# Editing a nanobody against a glutaredoxin family protein

The target was a glutaredoxin family protein from Candidatus Marinimicrobia: MIKHYPLLRFYTKENCQLCNVALEIVKRVAKKLKFTLETVDITQSDDLMMKYGIEIPVIEIDGNLEFKNEVNEKDLLRSIKKYSTEYVT

The starting nanobody, numbered sequentially along its chain, was: QVQLVESGGGLVQAGGSLRLSCAASGFTSGIVEMRWYRQAPGKEREWVAAINAEGGDTYYADSVKGRFTISRDNAKNTVYLQMNSLKPEDTAVYYCNVADDKDGDFYTPYWGQGTQVTVSA

Here is the predicted structure of the unmutated complex.
């Protein structure tokens, strides 16, 4: 069985409406595919605030930047599947 | 309490080898995948390798394929990373990570504290 469960890092902060919308999409995708989710509060790091402060929500998958500001379910599913199967040897 | 303890890091010359270990403890059940990540100074943490708990399938980032081998000792809940043909660009803190099926819709990640690998020219 070819199953890698990619790590999805979701960069967010409190009072971010776009982040809330994106997180609901992430939750819907989680009902269809299994992956690892880690949320990262960018306000806890000056470096993260400088890097992502106007771009959140940001989604990295296995360390690769995939989405900024917004995401739709179809694109997220496709991106997660890419990392689930791309590394099979 | 879940703990992940990495070991085996150190200083090695280019072309050399190291074997990293990560001992997992405190898990009740539900480990679905064990992984290695690394973070070089000034860079984001990047995925290196994974081993699926069921069936033992292995996965590698392109940058390490053919040089690194991930393996697992099921009896000890320990994952290993055999690193051969090391290059200076492999210099990083290497982190153990476990995907745990604890509850909910997602797998939950747990991280070790990291072990330094330094590859000199």
């Amino acid at each position: 069985m070819i199953k890698h469960y990619p790590l999805l890092r979701f960069y967010t902060k409190e009072n971010c409406q776009l982040c809330n919308v994106a997180l609901e999409i992430v939750k819907r995708v989680a009902k269809k595919l299994k992956f690892t989710l880690e949320t990262v509060d960018i306000t806890q790091s000056d470096d993260l605030m400088m890097k992502y402060g106007i771009e959140i929500p940001v989604i990295e998958i296995d360390g690769n930047l995939e989405f900024k500001n917004e995401v739709n379910e179809k694109d997220l599913l496709r991106s997660i599947k890419k990392y689930s199967t791309e590394y099979v040897t | 309490q879940v703990q992940l303890v990495e070991s085996g890091g150190g200083l090695v010359q280019a072309g050399g080898s190291l074997r990293l270990s990560c001992a997992a403890s405190g898990f009740t059940s539900g480990i679905v995948e064990m992984r290695w990540y690394r973070q070089a100074p000034g860079k984001e943490r990047e995925w290196v390798a994974a081993i699926n708990a069921e069936g033992g399938d292995t996965y590698y980032a392109d940058s390490v394929k053919g040089r690194f081998t991930i393996s697992r000792d099921n009896a000890k809940n320990t994952v290993y990373l055999q690193m051969n043909s090391l290059k200076p660009e492999d210099t990083a803190v290497y982190y153990c990570n476990v995907a745990d099926d604890k509850d909910g819709d997602f797998y939950t990640p747990y991280w070790g504290q990291g072990t330094q690998v330094t590859v000199s020219a």

All structures and effects were computed, not measured, with each outcome drawn from a comparison of modelled interfaces.

## Mutant 1: Phe106Glu/Tyr107Pro

Introduced into the binder, Phe106Glu/Tyr107Pro gave a severely compromised predicted affinity and no reliable pose. In CDR3, Phe106 had packed against target Ala30, Phe35 and Leu37, while Tyr107 paired its backbone with target Phe35 and Leu37. Glutamate probably suited this nonpolar patch poorly, and proline lacks a backbone NH for pairing. The starting design remained the parent, the best design so far.

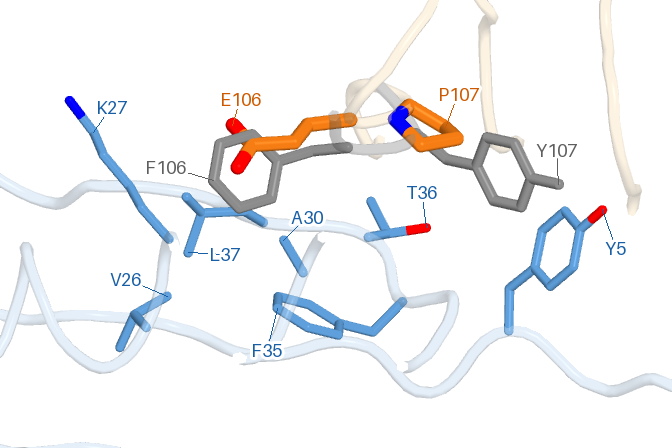
Binder edits Phe106Glu/Tyr107Pro near target Ala30, Phe35 and Leu37, with old side chains gray, new ones orange and target residues blue. The close-ups each come from a single predicted structure, whose polar contacts are dashed; the discussion ignores those that don't recur across predictions.

## Mutant 2: Glu33Asn/Tyr107Phe

The predicted outcome of Glu33Asn/Tyr107Phe was a large loss of binding, with no dependable pose. Glu33 in CDR1 had hydrogen-bonded to target His4 and the backbone of Tyr5. The shorter, neutral asparagine may have missed these partners, whereas Tyr107Phe removed only a hydroxyl. The parent was kept.

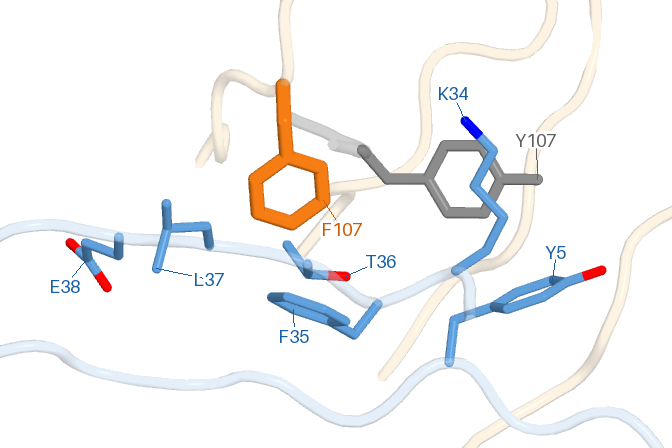
Tyr107Phe, overlaid on the parent's pose, near target Tyr5, Lys34, Phe35 and Thr36.

## Mutant 3: Asp105Leu

The predicted change in binding for Asp105Leu was an increase. Asp105 in CDR3 had only grazed the target. Leucine packed against target Lys27 and Ala30 and made a backbone hydrogen bond to Lys34, suggesting that a nonpolar side chain could settle against this helix. Binder Lys65 also reached target Tyr87. This mutant became the parent.

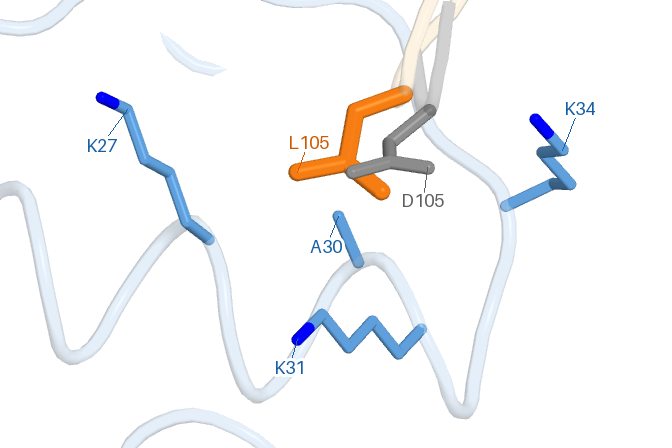
Asp105Leu beside target Lys27, Ala30, Lys31 and Lys34.

## Mutant 4: Arg35Pro/Thr108Lys

With Arg35Pro/Thr108Lys, the modelled affinity was badly compromised, and no convincing complex formed. Arg35 in CDR1 had hydrogen-bonded to target Thr36 and the Tyr5 backbone, while Thr108 in CDR3 hardly met Thr36. Proline could not supply arginine's bonds and may have distorted the binder's strand, although lysine's share was unknown. Both edits were dropped.

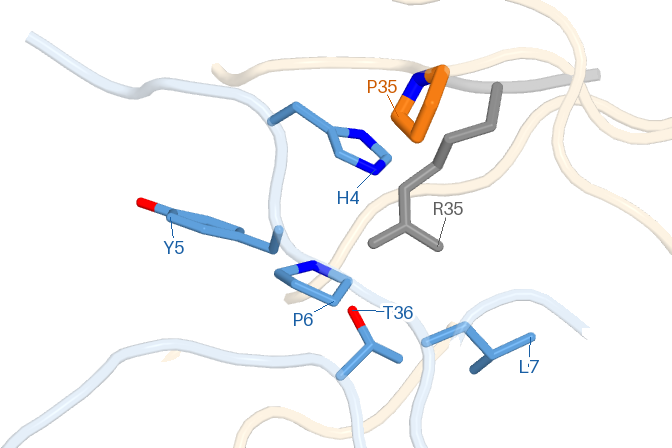
Arg35Pro near target His4, Tyr5 and Thr36.

## Mutant 5: Gly104Ser/Phe106Tyr

The computed outcome of Gly104Ser/Phe106Tyr was no real change in binding. Serine kept glycine's backbone hydrogen bond to target Lys34, a bond that needs no side chain. Tyr106 touched only target Leu37, whereas phenylalanine had also met Lys27, Ala30 and Phe35. The lost contacts carried no evident net cost, and the parent stayed.

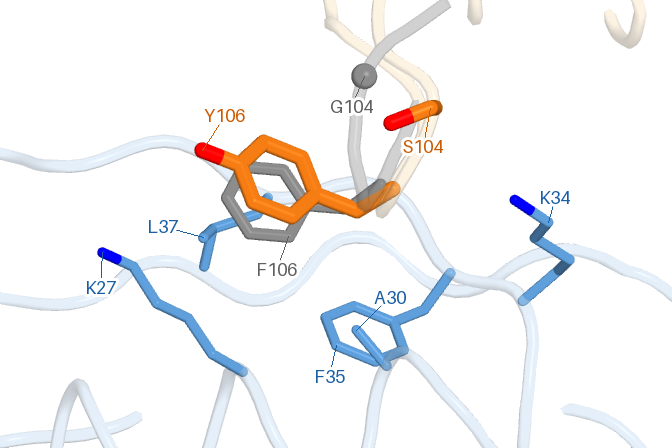
Gly104Ser/Phe106Tyr near target Lys27, Ala30, Lys34, Phe35 and Leu37.

## Mutant 6: Tyr59Phe/Tyr107Lys

For Tyr59Phe/Tyr107Lys, the predicted change in binding was a steep decrease, with no trustworthy pose. Tyr59 in CDR2 had rested on target Lys3 and His4, and Tyr107 on target Tyr5, Lys34, Phe35 and Thr36. Replacing the ring at 107 with a positive charge near target Lys34 was the likelier cause, though neither edit was isolated. Neither was kept.

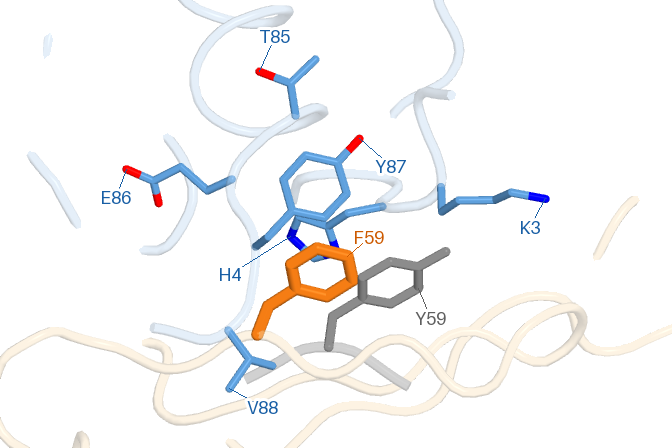
Tyr59Phe near target Lys3, His4 and Tyr87.

## Mutant 7: Leu105Ile/Phe106His

Once in the binder, Leu105Ile/Phe106His gave a lower predicted affinity. Isoleucine only brushed the target, losing leucine's packing on target Lys27 and Ala30 and the backbone bond to Lys34. Histidine retained only target Leu37. Branching near the backbone at 105 and a smaller, more polar ring at 106 may both have loosened CDR3. The parent stood.

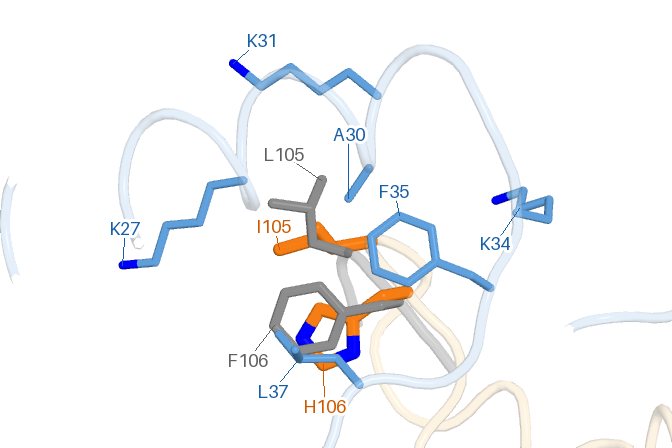
Leu105Ile/Phe106His near target Lys27, Ala30, Lys34 and Leu37.

## Mutant 8: Tyr107Phe

The outcome of Tyr107Phe alone was essentially unchanged predicted binding. Phenylalanine preserved the packing on target Tyr5, Lys34, Phe35 and Thr36 and the backbone pairing, although binder Leu105 lost its bond to target Lys34. The hydroxyl thus seemed dispensable, which pointed to Glu33Asn as the trouble in mutant 2. The parent was retained.

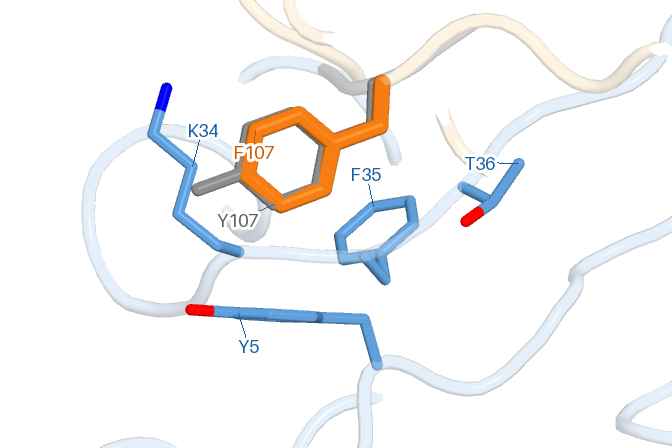
Tyr107Phe among target Tyr5, Lys34, Phe35 and Thr36.

## Mutant 9: Asp57Tyr/Tyr59Ile

The computed change in binding for Asp57Tyr/Tyr59Ile was an increase. In CDR2, Asp57 had scarcely touched the target, but tyrosine packed on target Ile2, Tyr87 and Thr89. Position 59 traded target Lys3 and His4 for Thr85 and Tyr87.

Binder Glu33 gained a hydrogen bond to target Tyr87, and binder Asn52 exchanged its bond to the target's Lys3 backbone for packing on Ile2 and Tyr87. Together, the edits appeared to gather the binder around the target's C-terminal tail. This mutant became the parent.

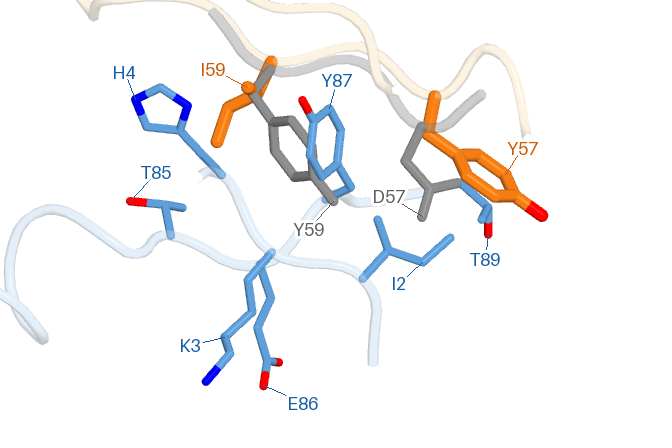
Asp57Tyr/Tyr59Ile near target Ile2, His4, Thr85, Tyr87 and Thr89.

## Mutant 10: Leu105Asp/Phe106Tyr

Introduced together, Leu105Asp/Phe106Tyr improved the predicted affinity. Aspartate gave up leucine's contact with target Lys27 but packed on Ala30 and Lys31, formed a salt bridge with Lys31 and kept the backbone bond to Lys34. Tyr106 held target Ala30 and Leu37, releasing Lys27 and Phe35.

The same aspartate had barely engaged in the starting design, so its value probably depended on its surroundings, perhaps including Tyr106. Both edits passed into the new parent.

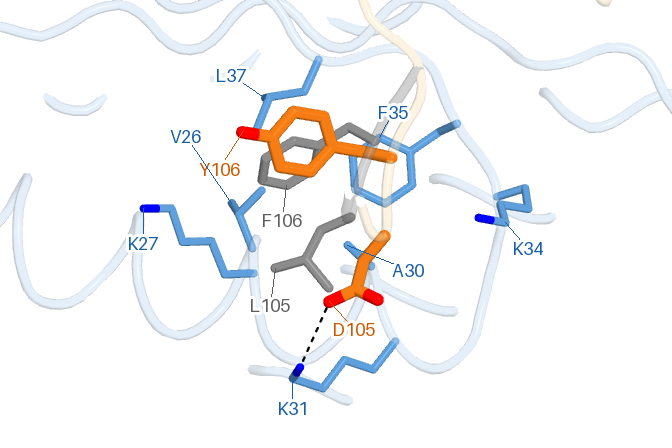
Leu105Asp/Phe106Tyr near target Lys27, Ala30, Lys31, Lys34 and Leu37.

## Mutant 11: Thr58Phe

The modelled outcome of Thr58Phe was a large loss of binding. Thr58 in CDR2 had only skimmed target Tyr87. Phenylalanine added packing on target Thr89 and backbone pairing with Val88, but the distant binder Asp105 lost its packing on target Lys31 and its bond to Lys34. Gripping the tail may have shifted CDR3, though the contacts hardly explained so large a drop. The edit was discarded.

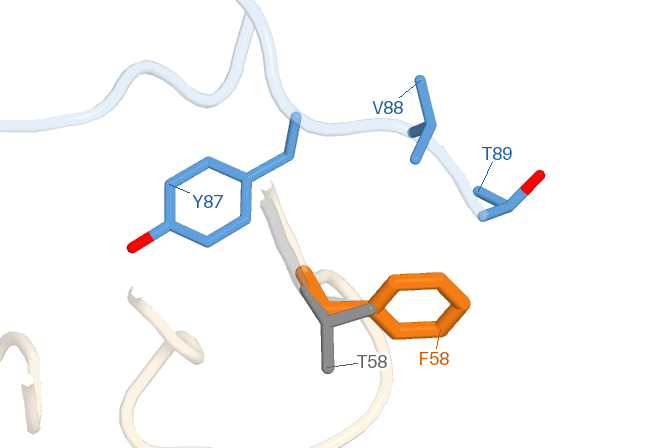
Thr58Phe beside target Tyr87, Val88 and Thr89.

## Mutant 12: Pro109Tyr

For Pro109Tyr, the expected change in binding was a sharp decrease, and no credible pose emerged. Pro109 in CDR3 had nestled against target Leu7, Thr36, Leu37 and Glu38. Tyrosine was probably too bulky for that space, and it removed a backbone constraint close to the paired strand. The parent kept its proline.

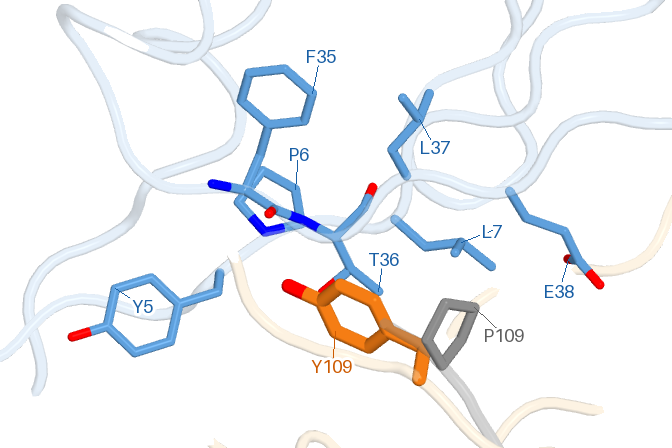
Pro109Tyr, overlaid on the parent's pose, near target Leu7, Thr36, Leu37 and Glu38.

## Mutant 13: Arg35Phe/Asp105Asn

With Arg35Phe/Asp105Asn, the predicted affinity was heavily compromised and the pose was uncertain. Phenylalanine could not replace arginine's hydrogen bonds to target Tyr5 and Thr36, and asparagine lacked the charge to pair with target Lys31. Since uncharged leucine had served at 105, the loss of Arg35 was the stronger suspect. Neither edit advanced.

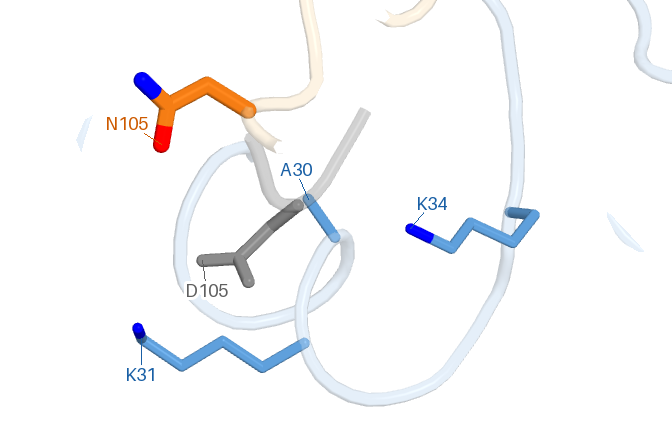
Asp105Asn, overlaid on the parent's pose, near target Ala30, Lys31 and Lys34.

## Mutant 14: Tyr57Asp/Tyr107Phe

The predicted outcome of Tyr57Asp/Tyr107Phe was a gain in binding. Asp57 kept target Tyr87 but let go of Ile2 and Thr89, while Phe107 reproduced tyrosine's contacts. Framework Glu44 of the binder newly touched target Gly63. These contacts did not readily explain the gain, but the large ring at 57 was evidently unnecessary. This mutant became the parent.

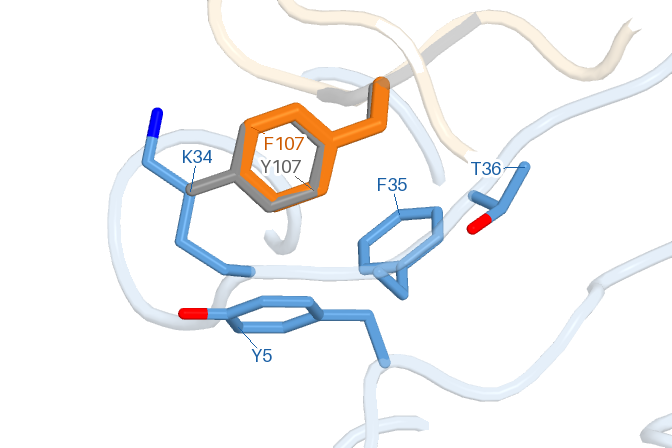
Tyr107Phe against target Tyr5, Lys34, Phe35 and Thr36.

## Mutant 15: Glu33Gln/Asp57Ser

The modelled change in binding for Glu33Gln/Asp57Ser was a large decrease. Glu33 had hydrogen-bonded to target His4, Tyr87 and the Tyr5 backbone, whereas glutamine bonded only to the Lys3 backbone. Position 57 moved from target Tyr87 to Ile2, and binder Asn52 also lost Tyr87. Glutamine matches glutamate in length, so this result and mutant 2 suggested that the carboxylate mattered. The parent was unchanged.

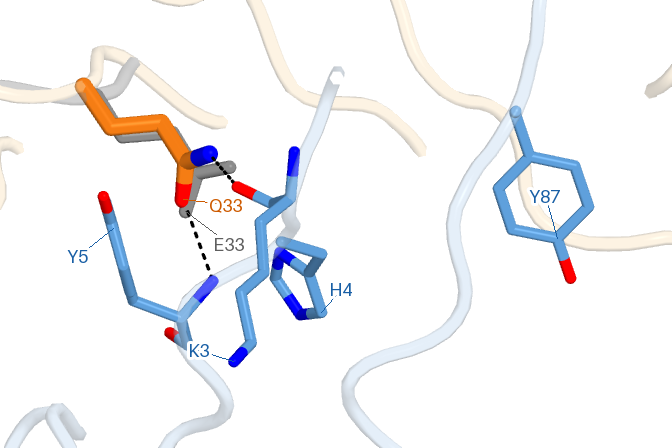
Glu33Gln near target Lys3, His4, Tyr5 and Tyr87.

## Mutant 16: Asn52Arg/Asp57Glu

Placed in the binder, Asn52Arg/Asp57Glu left the predicted affinity about the same. Arg52 in CDR2 still packed on target Ile2 and Tyr87, trading a backbone bond with Tyr87 for a hydrogen bond to Tyr5. Glu57 touched target Tyr87 as aspartate had. This part of the loop seemed to accept longer polar side chains without benefit, and the parent stayed.

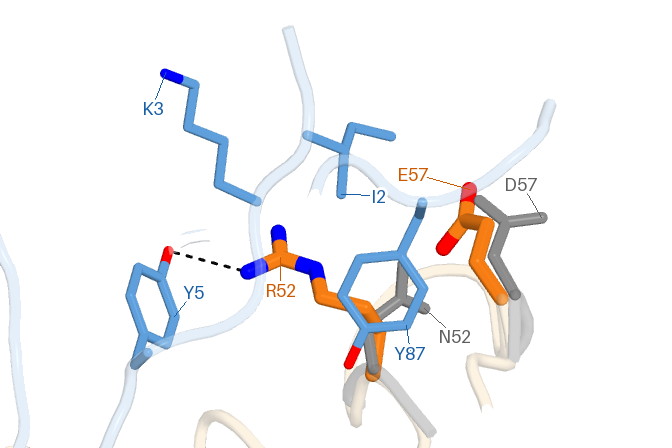
Asn52Arg/Asp57Glu near target Ile2, Tyr5 and Tyr87.

## Mutant 17: Ile59Tyr/Asp105Pro

The computed outcome of Ile59Tyr/Asp105Pro was a major loss of binding. Tyr59 added contacts with target Ile2 and Lys3, but binder Glu33 and Asn52 lost their hydrogen bonds to target Tyr87. Pro105 kept only target Ala30, forfeiting the Lys31 salt bridge and the Lys34 backbone bond. Either disruption could have driven the drop, and both edits were rejected.

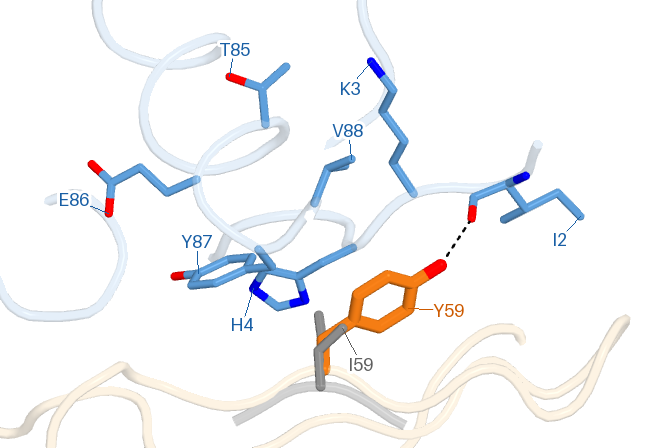
Ile59Tyr near target Ile2, Lys3, His4 and Tyr87.

## Mutant 18: Asp100Val/Thr108Leu

For Asp100Val/Thr108Leu, the predicted change in binding was negligible. Position 100 in CDR3 made no lasting target contact with either side chain. Leu108 only grazed target Thr36 and Leu37, much as threonine had grazed Thr36. The added nonpolar surface apparently found little to cover, and the parent remained.

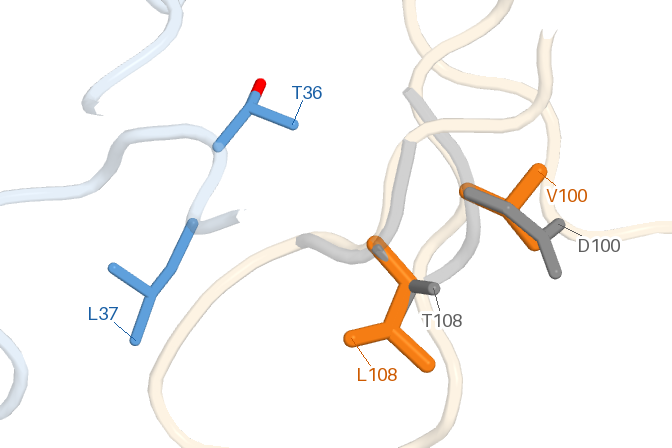
Asp100Val/Thr108Leu with target Thr36 and Leu37.

## The final design and what the target wants

The best design was mutant 14: QVQLVESGGGLVQAGGSLRLSCAASGFTSGIVEMRWYRQAPGKEREWVAAINAEGGDTIYADSVKGRFTISRDNAKNTVYLQMNSLKPEDTAVYYCNVADDKDGDYFTPYWGQGTQVTVSA

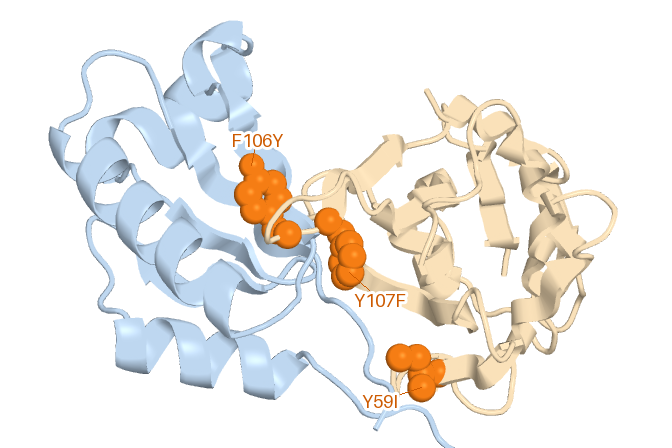
The final complex, with the target pale blue, the binder pale orange and side chains that differ from the start as orange spheres.

Its modelled interface was confident, and its predicted binding was far better than the start's. The net edits were Tyr59Ile/Phe106Tyr/Tyr107Phe, since positions 57 and 105 had returned to aspartate.

The predictions favored a CDR3 paired backbone to backbone with target Phe35 and Leu37, carrying phenylalanine or tyrosine at 106 and 107 and a compact proline at 109. At 105, they favored aspartate bridging to target Lys31, although leucine had helped in an earlier setting.

In CDR1, they favored the carboxylate of Glu33 and the hydrogen-bond donors of Arg35, facing target His4, Tyr5 and Thr36. In CDR2, they favored isoleucine at 59 and polar residues at 52 and 57, gathered around target Tyr87. The binder's framework Tyr37, Glu44, Trp47 and Trp111 also contacted the target but were never varied.

The predictions disfavored bulky rings at binder positions 58 and 109. Mutants that replaced Glu33 or Arg35, put a charge at 106 or 107, or put proline at 105 or 107 also fared badly, although each carried a second edit.